Client: The target is a peptidase S24/S26A/S26B/S26C domain-containing protein from Streptosporangiales.

Target sequence: MRAVEVTGESMLPALRPGDWLLVRSGARIVPGSVVVARHPHRDLLIVKRAVRHEADGWWLESDNQRAAGRQDSWDFGAVPDALIVGRVVLRYWPKPSLRLGPP

Starting nanobody, numbered sequentially along the chain: EVQLVESGGRLVRTGGSLRLSCAASGRSISTYAMGWFRQAPGKEREVVAAINKDGSDAWHADFVKGRFTISRDNAKNTVYLQMNSLKPEDTAVYYCAAMSPYPSLDPDGVYWGQGTQVTVSS

The two are predicted to dock like this:
């Protein structure tokens, strides 16, 4: 498992900048999972909600569509499975919580 | 740098109780969030409970809520898991974890113990 910091506002209100997440690589991903993925076109990690699995990867969406500068599958299409780092299994900082957010 | 050693795992009957301990060395755990995880054969390692650095906030997974309690004693550099009303489904290797809030100082981010086996018989 791997630690990842939330640095943007695209997953508000469930995840806030400065939150620390525990991410399980190789974890089973289902619709509604929060995942960490490599951005398809930039050398950076993104945190998004998995909506559906398509033939070429996961359709990922931001919870907060008003976040400035954030992109999701509406901008770059489905994200190949090879770019999925893992499923968020816990926010452990600043206090422990398992996933808050929309259905 | 942080070394974690779990103890207290053993065979118990359904409905029994058990207390696991996780002794830390090498560094104080007072600045770390701590957690208990478990892994049954052929299954993914899953989070059981977690606790913030000073013990003021704890979280427990729904499948153990009301039965298990995580706690910590920073003066003894130790984390505990009290397990009550044990079920056969709780049979697993239990792991202690120290989860760093300082990514630039801890490149792995998480430190694990070697685990302790808990077996619940019917």
């Amino acid at each position: 498992m791997r630690a990842v910091e939330v640095t943007g506002e695209s997953m508000l209100p469930a995840l806030r900048p400065g939150d620390w997440l525990l991410v399980r690589s190789g974890a089973r991903i289902v619709p509604g999972s929060v995942v960490v993925a490599r951005h398809p076109h930039r050398d950076l990690l993104i945190v998004k909600r998995a909506v559906r699995h398509e033939a070429d990867g996961w359709w990922l969406e931001s919870d907060n569509q008003r976040a400035a500068g954030r992109q999701d599958s509406w901008d770059f299409g489905a994200v190949p499975d090879a770019l999925i780092v893992g499923r968020v299994v816990l926010r452990y900082w600043p206090k422990p919580s398992l996933r808050l957010g929309p259905p | 740098e942080v070394q974690l050693v779990e103890s207290g795992g053993r065979l118990v009957r359904t409905g029994g109780s058990l207390r696991l301990s996780c002794a830390a060395s090498g560094r104080s755990i007072s600045t770390y969030a701590m957690g208990w995880f478990r892994q049954a054969p052929g299954k993914e390692r899953e989070v059981v409970a977690a606790i913030n650095k000073d013990g003021s906030d704890a979280w427990h997974a729904d499948f153990v809520k009301g039965r298990f309690t995580i706690s910590r004693d920073n003066a003894k550099n130790t984390v505990y898991l009290q397990m009550n009303s044990l079920k056969p489904e709780d049979t697993a290797v239990y792991y202690c974890a120290a989860m760093s809030p300082y990514p630039s100082l801890d490149p792995d981010g998480v430190y694990w113990g070697q685990g302790t086996q808990v077996t619940v018989s019917s």

Consultant: The structures and binding effects here are model predictions, so experiments might show something different.

Client: The first trial is M99->Y, in the binder's CDR3. Would this variant bind the target more weakly than the starting design, or more strongly?

Consultant: Far more weakly, by the prediction. The binder's M99 rests against L90 and Y92 on a strand of the target, whereas the tyrosine variant cannot be placed reliably. A flexible methionine may fit a space that a rigid aromatic ring cannot. The starting design remains the current lead.

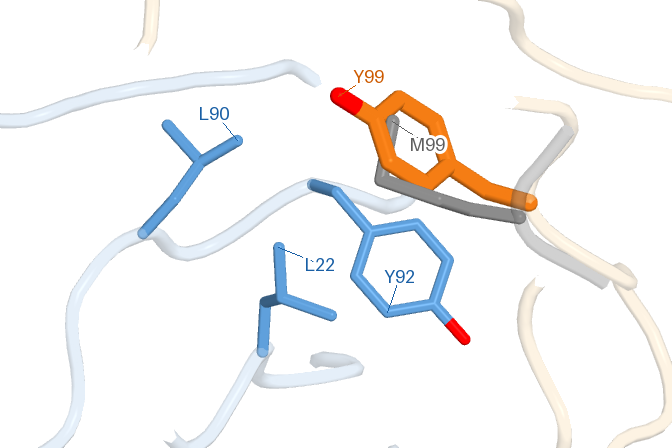
M99->Y is shown with the old side chain in gray, the new one in orange, and target residues L22, L90 and Y92 in blue. In every panel, a dashed line is a polar contact in that particular model; the text goes by what most predictions agree on, which may be fewer bonds.

Client: Does P101->Y, also in CDR3, retain, exceed or fall short of the current lead's binding?

Consultant: It is expected to retain it. Proline touches the target's W93, and tyrosine reaches Y92 as well. The wider aromatic contact brings no clear gain, so P101 stays.

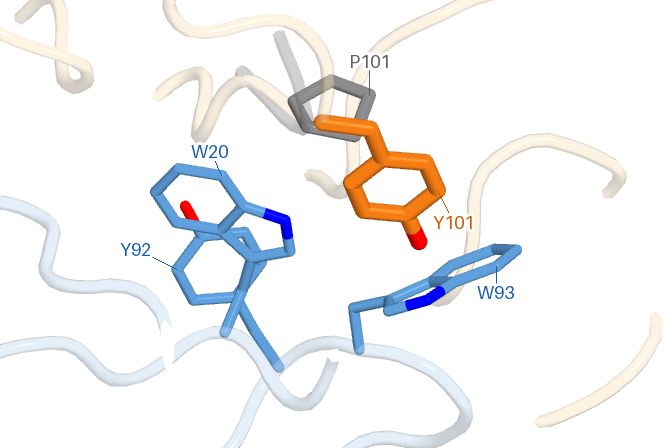
P101->Y is shown with target residues W20, Y92 and W93.

Client: Is P101->L harmful or helpful to the complex?

Consultant: Neither; it is modelled as roughly neutral. Leucine likewise keeps the contact with the target's W93 and adds Y92. This position seems to accept quite different shapes without rewarding the extra reach, and the current lead is unchanged.

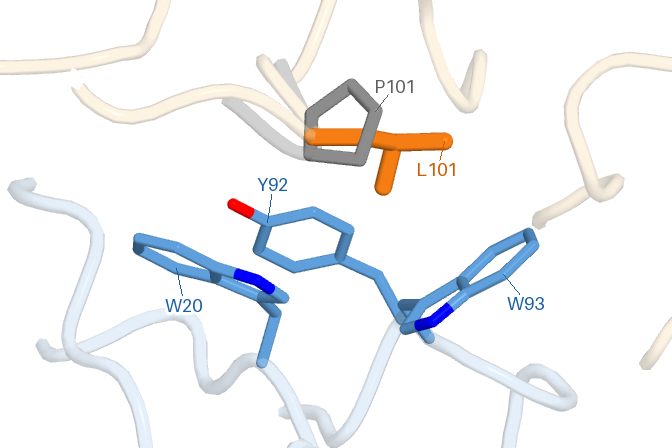
P101->L is shown beside the target's W20, Y92 and W93.

Client: Would you keep or drop A33->L, in CDR1?

Consultant: Drop it; predicted binding suffers. The binder's A33 sets its methyl group against the target's Y92, and with leucine there is no dependable binding arrangement. My inference is that there is little room for a larger group beside that ring.

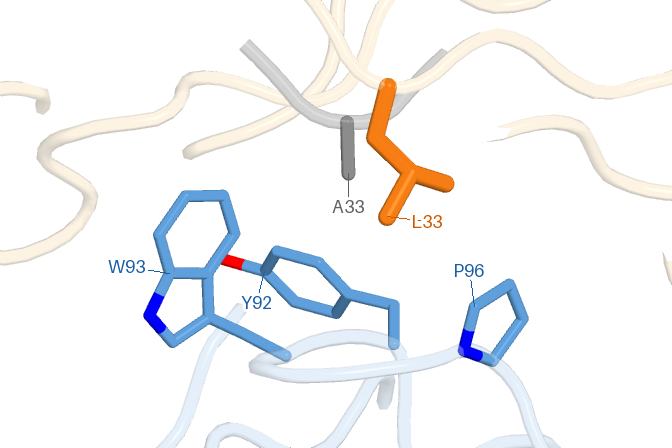
A33->L is shown with target residues Y92, W93 and P96.

Client: If the binder carried M99->I, would its binding get stronger?

Consultant: No, it is predicted to weaken greatly, so M99 stays. Methionine's contacts with the target's L90 and Y92 give way to an uncertain placement. Isoleucine is hydrophobic and similar in size, which suggests that shape matters: it branches at the beta carbon, putting bulk right next to the backbone.

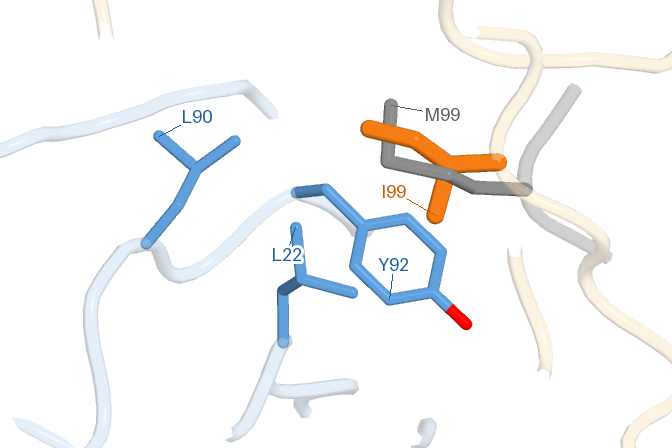
M99->I is shown near the target's L22, L90 and Y92.

Client: Would K53->P in CDR2, together with P103->G in CDR3, make binding weaker or stronger?

Consultant: Probably neither; the computed binding is roughly equal. Proline at 53 lies against the target's W93, as lysine does. Glycine at 103 gives up proline's contact with the target's W20, while the binder's Y102 picks up W93. These effects may offset each other or may each be small. Neither substitution is carried forward.

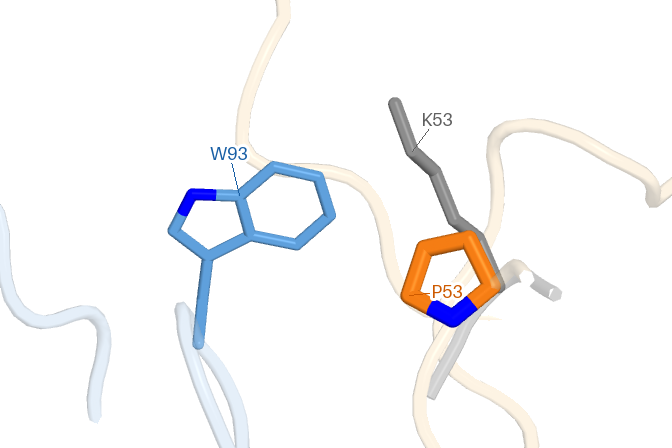
K53->P is shown with target residue W93.

Client: Tell me whether P103->R retains, exceeds or falls short of the current lead's binding.

Consultant: It exceeds it in the prediction, and this variant becomes the current lead. Proline sits against the target's W20, whereas arginine only grazes it. Arginine brings a positive charge and a less constrained backbone, but the contacts at this position do not explain the gain.

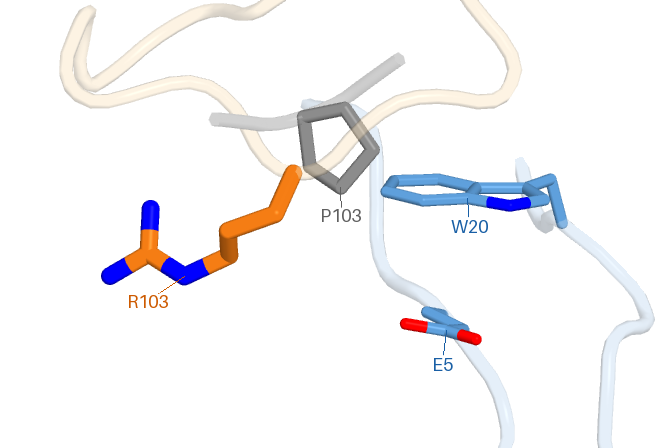
P103->R is shown with the target's E5 and W20.

Client: Is the CDR3 pair M99->V and D108->E harmful or helpful?

Consultant: Very harmful, as modelled, and both are dropped. In the current lead, M99 meets the target's Y92, and D108 forms a backbone-to-backbone hydrogen bond with the target's A3. The variant has no trustworthy placement. Valine is beta-branched like isoleucine, which makes it a suspect, but this trial cannot separate the two substitutions.

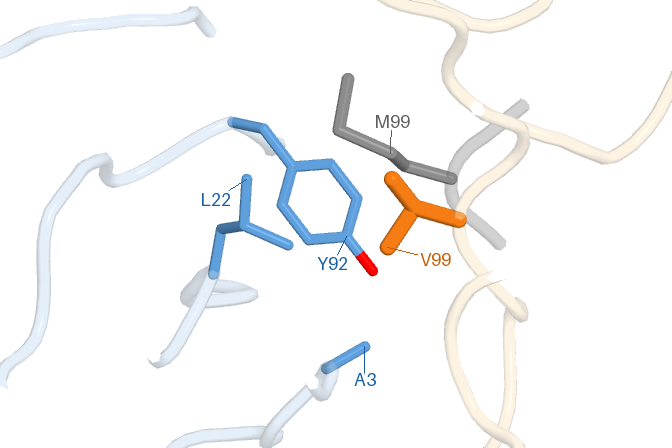
M99->V is shown with target residues A3, L22 and Y92.

Client: Would you keep the M99->L variant or drop it?

Consultant: Either way; predicted binding hardly shifts, and the current lead keeps methionine. Leucine preserves the contact with the target's Y92. It branches one carbon farther from the backbone than isoleucine, which may be why it is tolerated.

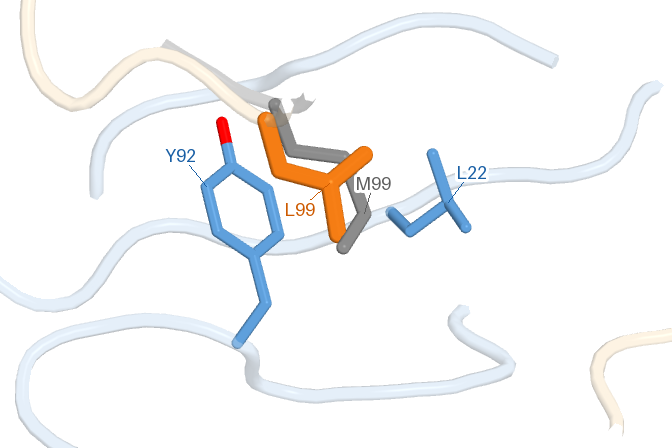
M99->L is shown beside the target's L22 and Y92.

Client: If the binder carried M99->F instead, would binding get stronger?

Consultant: No, it is expected to be much weaker, and the variant is set aside. Methionine touches the target's Y92, but with phenylalanine the complex is too uncertain to assign contacts. Since tyrosine fares similarly, the likely problem is the bulky ring they share, more than tyrosine's hydroxyl.

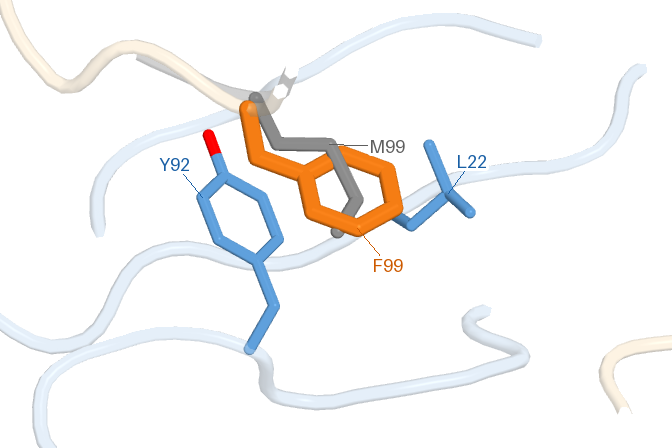
M99->F is shown with target residues L22 and Y92.

Client: Would Y102->W, in CDR3, bind more weakly than the current lead, or more strongly?

Consultant: Probably neither; the predictions are about level. Tyrosine only brushes the target's W20, and tryptophan does no more. The larger ring apparently finds little extra surface to cover, so Y102 stays.

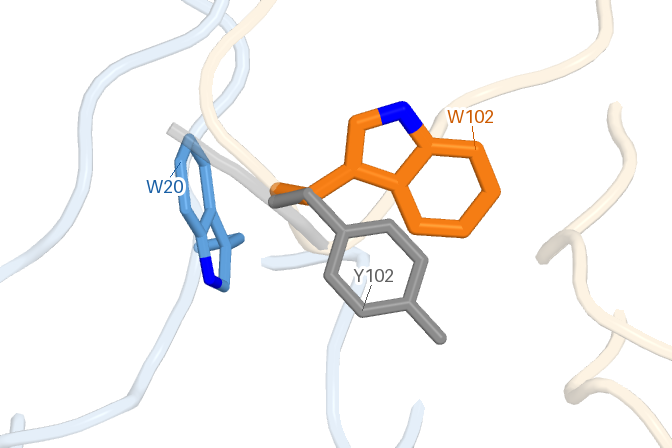
Y102->W is shown with the target's W20.

Client: Does D57->Y in CDR2, with S100->Y in CDR3, retain, exceed or fall short of the current lead's binding?

Consultant: It retains it, as computed, and neither substitution is adopted. Tyrosine at 57 loses aspartate's salt bridge to the target's K95, but still lies along that lysine and also reaches P96. Position 100 keeps its hydrogen bond to the target's Y92, a backbone interaction that need not depend on the side chain.

Elsewhere, the binder's A33 gains contact with the target's W93, and its V110 with the target's L22, while its R103 comes near the target's similarly charged R2. Added nonpolar contact may be balancing less favorable electrostatics.

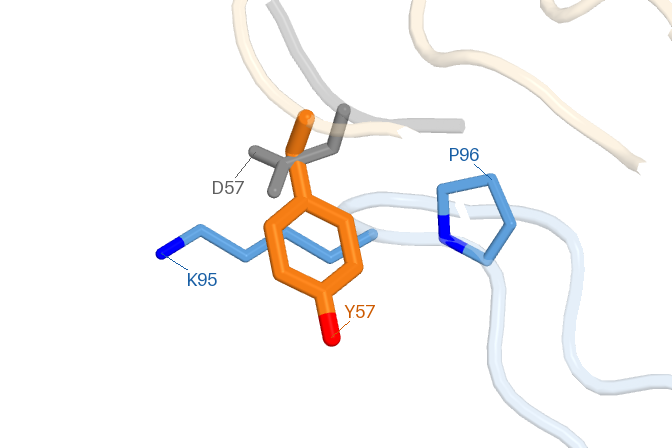
D57->Y is shown with target residues K95 and P96.

Client: Is W59->R, in CDR2, harmful or helpful to the complex?

Consultant: Helpful, by the prediction, and it joins R103 in the current lead. Tryptophan spreads across the target's L90, P96, S97 and L98, while arginine touches only P96. The binder's framework residue V47 now settles against the target's V89, L90 and L98. Meanwhile, the binder's A50 loses its contact with P96, and D57 loses its salt bridge to K95.

Removing the large ring may let the framework close in on this hydrophobic patch, so the benefit need not come from arginine's charge.

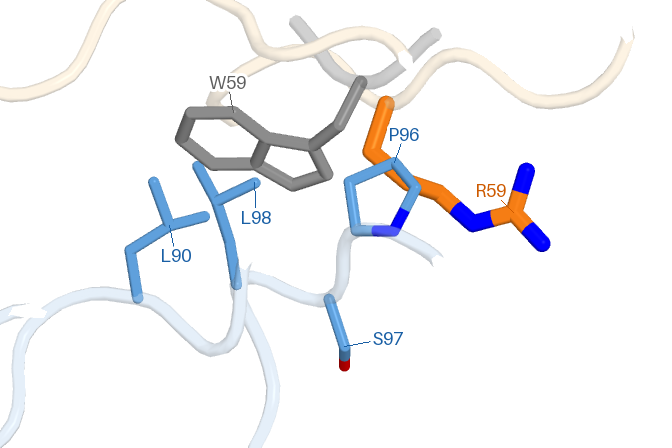
W59->R is shown with the target's L90, P96, S97 and L98.

Client: With R59 and R103 in place, would you keep M99->I or drop it?

Consultant: Drop it; modelled binding suffers badly. Methionine here contacts the target's L90 and Y92, and isoleucine again leaves the binder without a reliable position. The apparent intolerance of beta branching persists despite the changes elsewhere.

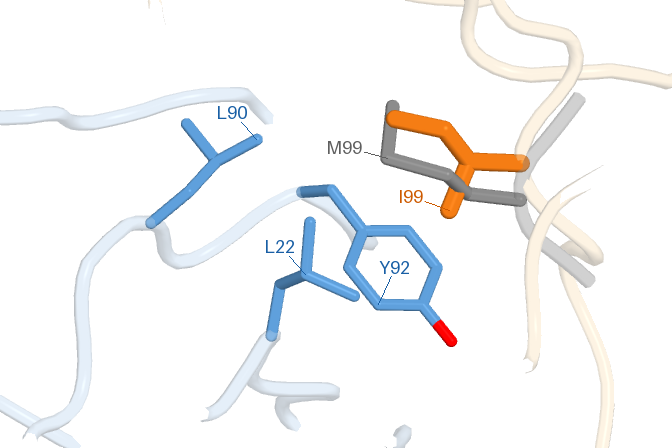
M99->I is shown with target residues L22, L90 and Y92.

Client: If the binder carried both M99->L and R103->P, would its binding get stronger?

Consultant: Yes, it is predicted to get stronger, and this becomes the current lead. Leucine keeps the contact with the target's Y92 but not L90. The restored proline lies against the target's W20, as arginine does in the preceding lead, and the binder's D108 loses its backbone hydrogen bond to the target's A3.

These contacts do not account for the gain, and neither substitution can take the credit alone. With W59 present, leucine at 99 is neutral and arginine at 103 beats proline, so their effects may depend on the surrounding sequence.

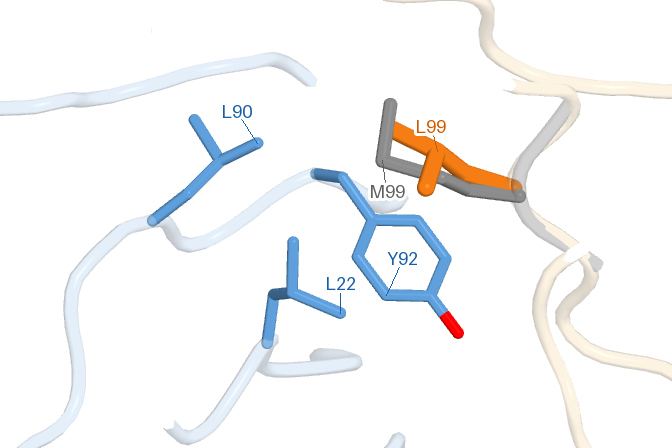
M99->L is shown near the target's L22, L90 and Y92.

Client: Would the L99->G variant bind more weakly than the current lead, or more strongly?

Consultant: Much more weakly, according to the prediction, so L99 stays. Leucine rests against the target's Y92, which glycine scarcely reaches. The binder also shifts on the target, and its V47 loses contact with the target's V89. Removing the side chain probably leaves a gap and loosens the loop.

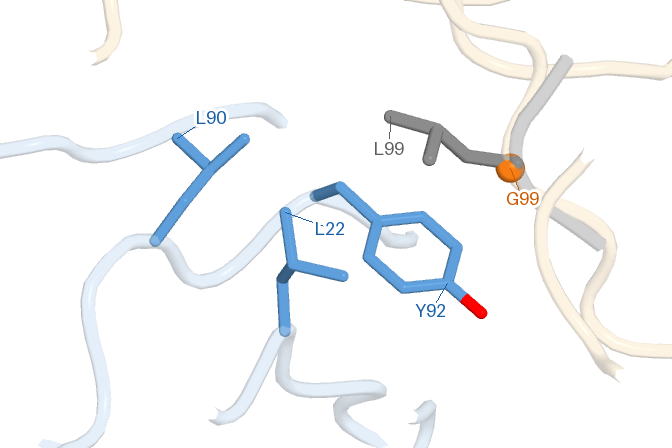
L99->G is shown with target residues L22, L90 and Y92.

Client: Which design comes out best overall?

Consultant: The one carrying W59->R and M99->L, with position 103 back at its original proline. Its predicted binding is far better than the starting design's, and its interface is modelled with confidence.

Final sequence: EVQLVESGGRLVRTGGSLRLSCAASGRSISTYAMGWFRQAPGKEREVVAAINKDGSDARHADFVKGRFTISRDNAKNTVYLQMNSLKPEDTAVYYCAALSPYPSLDPDGVYWGQGTQVTVSS

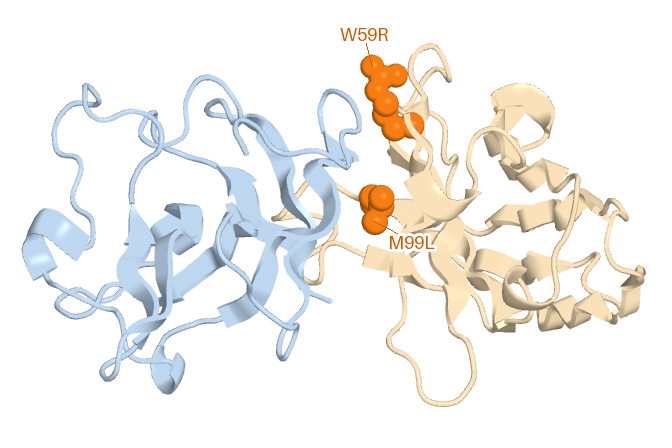
The whole final complex is shown with the target in pale blue, the binder in pale orange, and the side chains that differ from the start as orange spheres.

Client: What does this target want from a binder?

Consultant: The predictions favor a close fit around the target's Y92, which the binder meets with A33, L99 and a backbone hydrogen bond at S100. Position 33 does better with small alanine than with leucine. Position 99 favors a medium hydrophobic side chain, leucine or methionine; avoid aromatic rings, beta branching and glycine there.

At 59, arginine is favored over tryptophan, perhaps because it lets the binder's V47 reach the target's V89, L90 and L98. The binder's K53, P101 and P103 cover the target's W93 and W20 between them, and larger side chains at 101 or 102 bring no predicted gain. The choice between proline and arginine at 103 appears to depend on context.

The framework also supplies contacts that no trial tests directly. The binder's F37, R45 and W112 gather around the target's M1, with F37 also touching L22, while its E44 and D62 form salt bridges with the target's R24 and R99, respectively. The favored design keeps these hydrophobic and charge-paired contacts alongside the snug fit at Y92.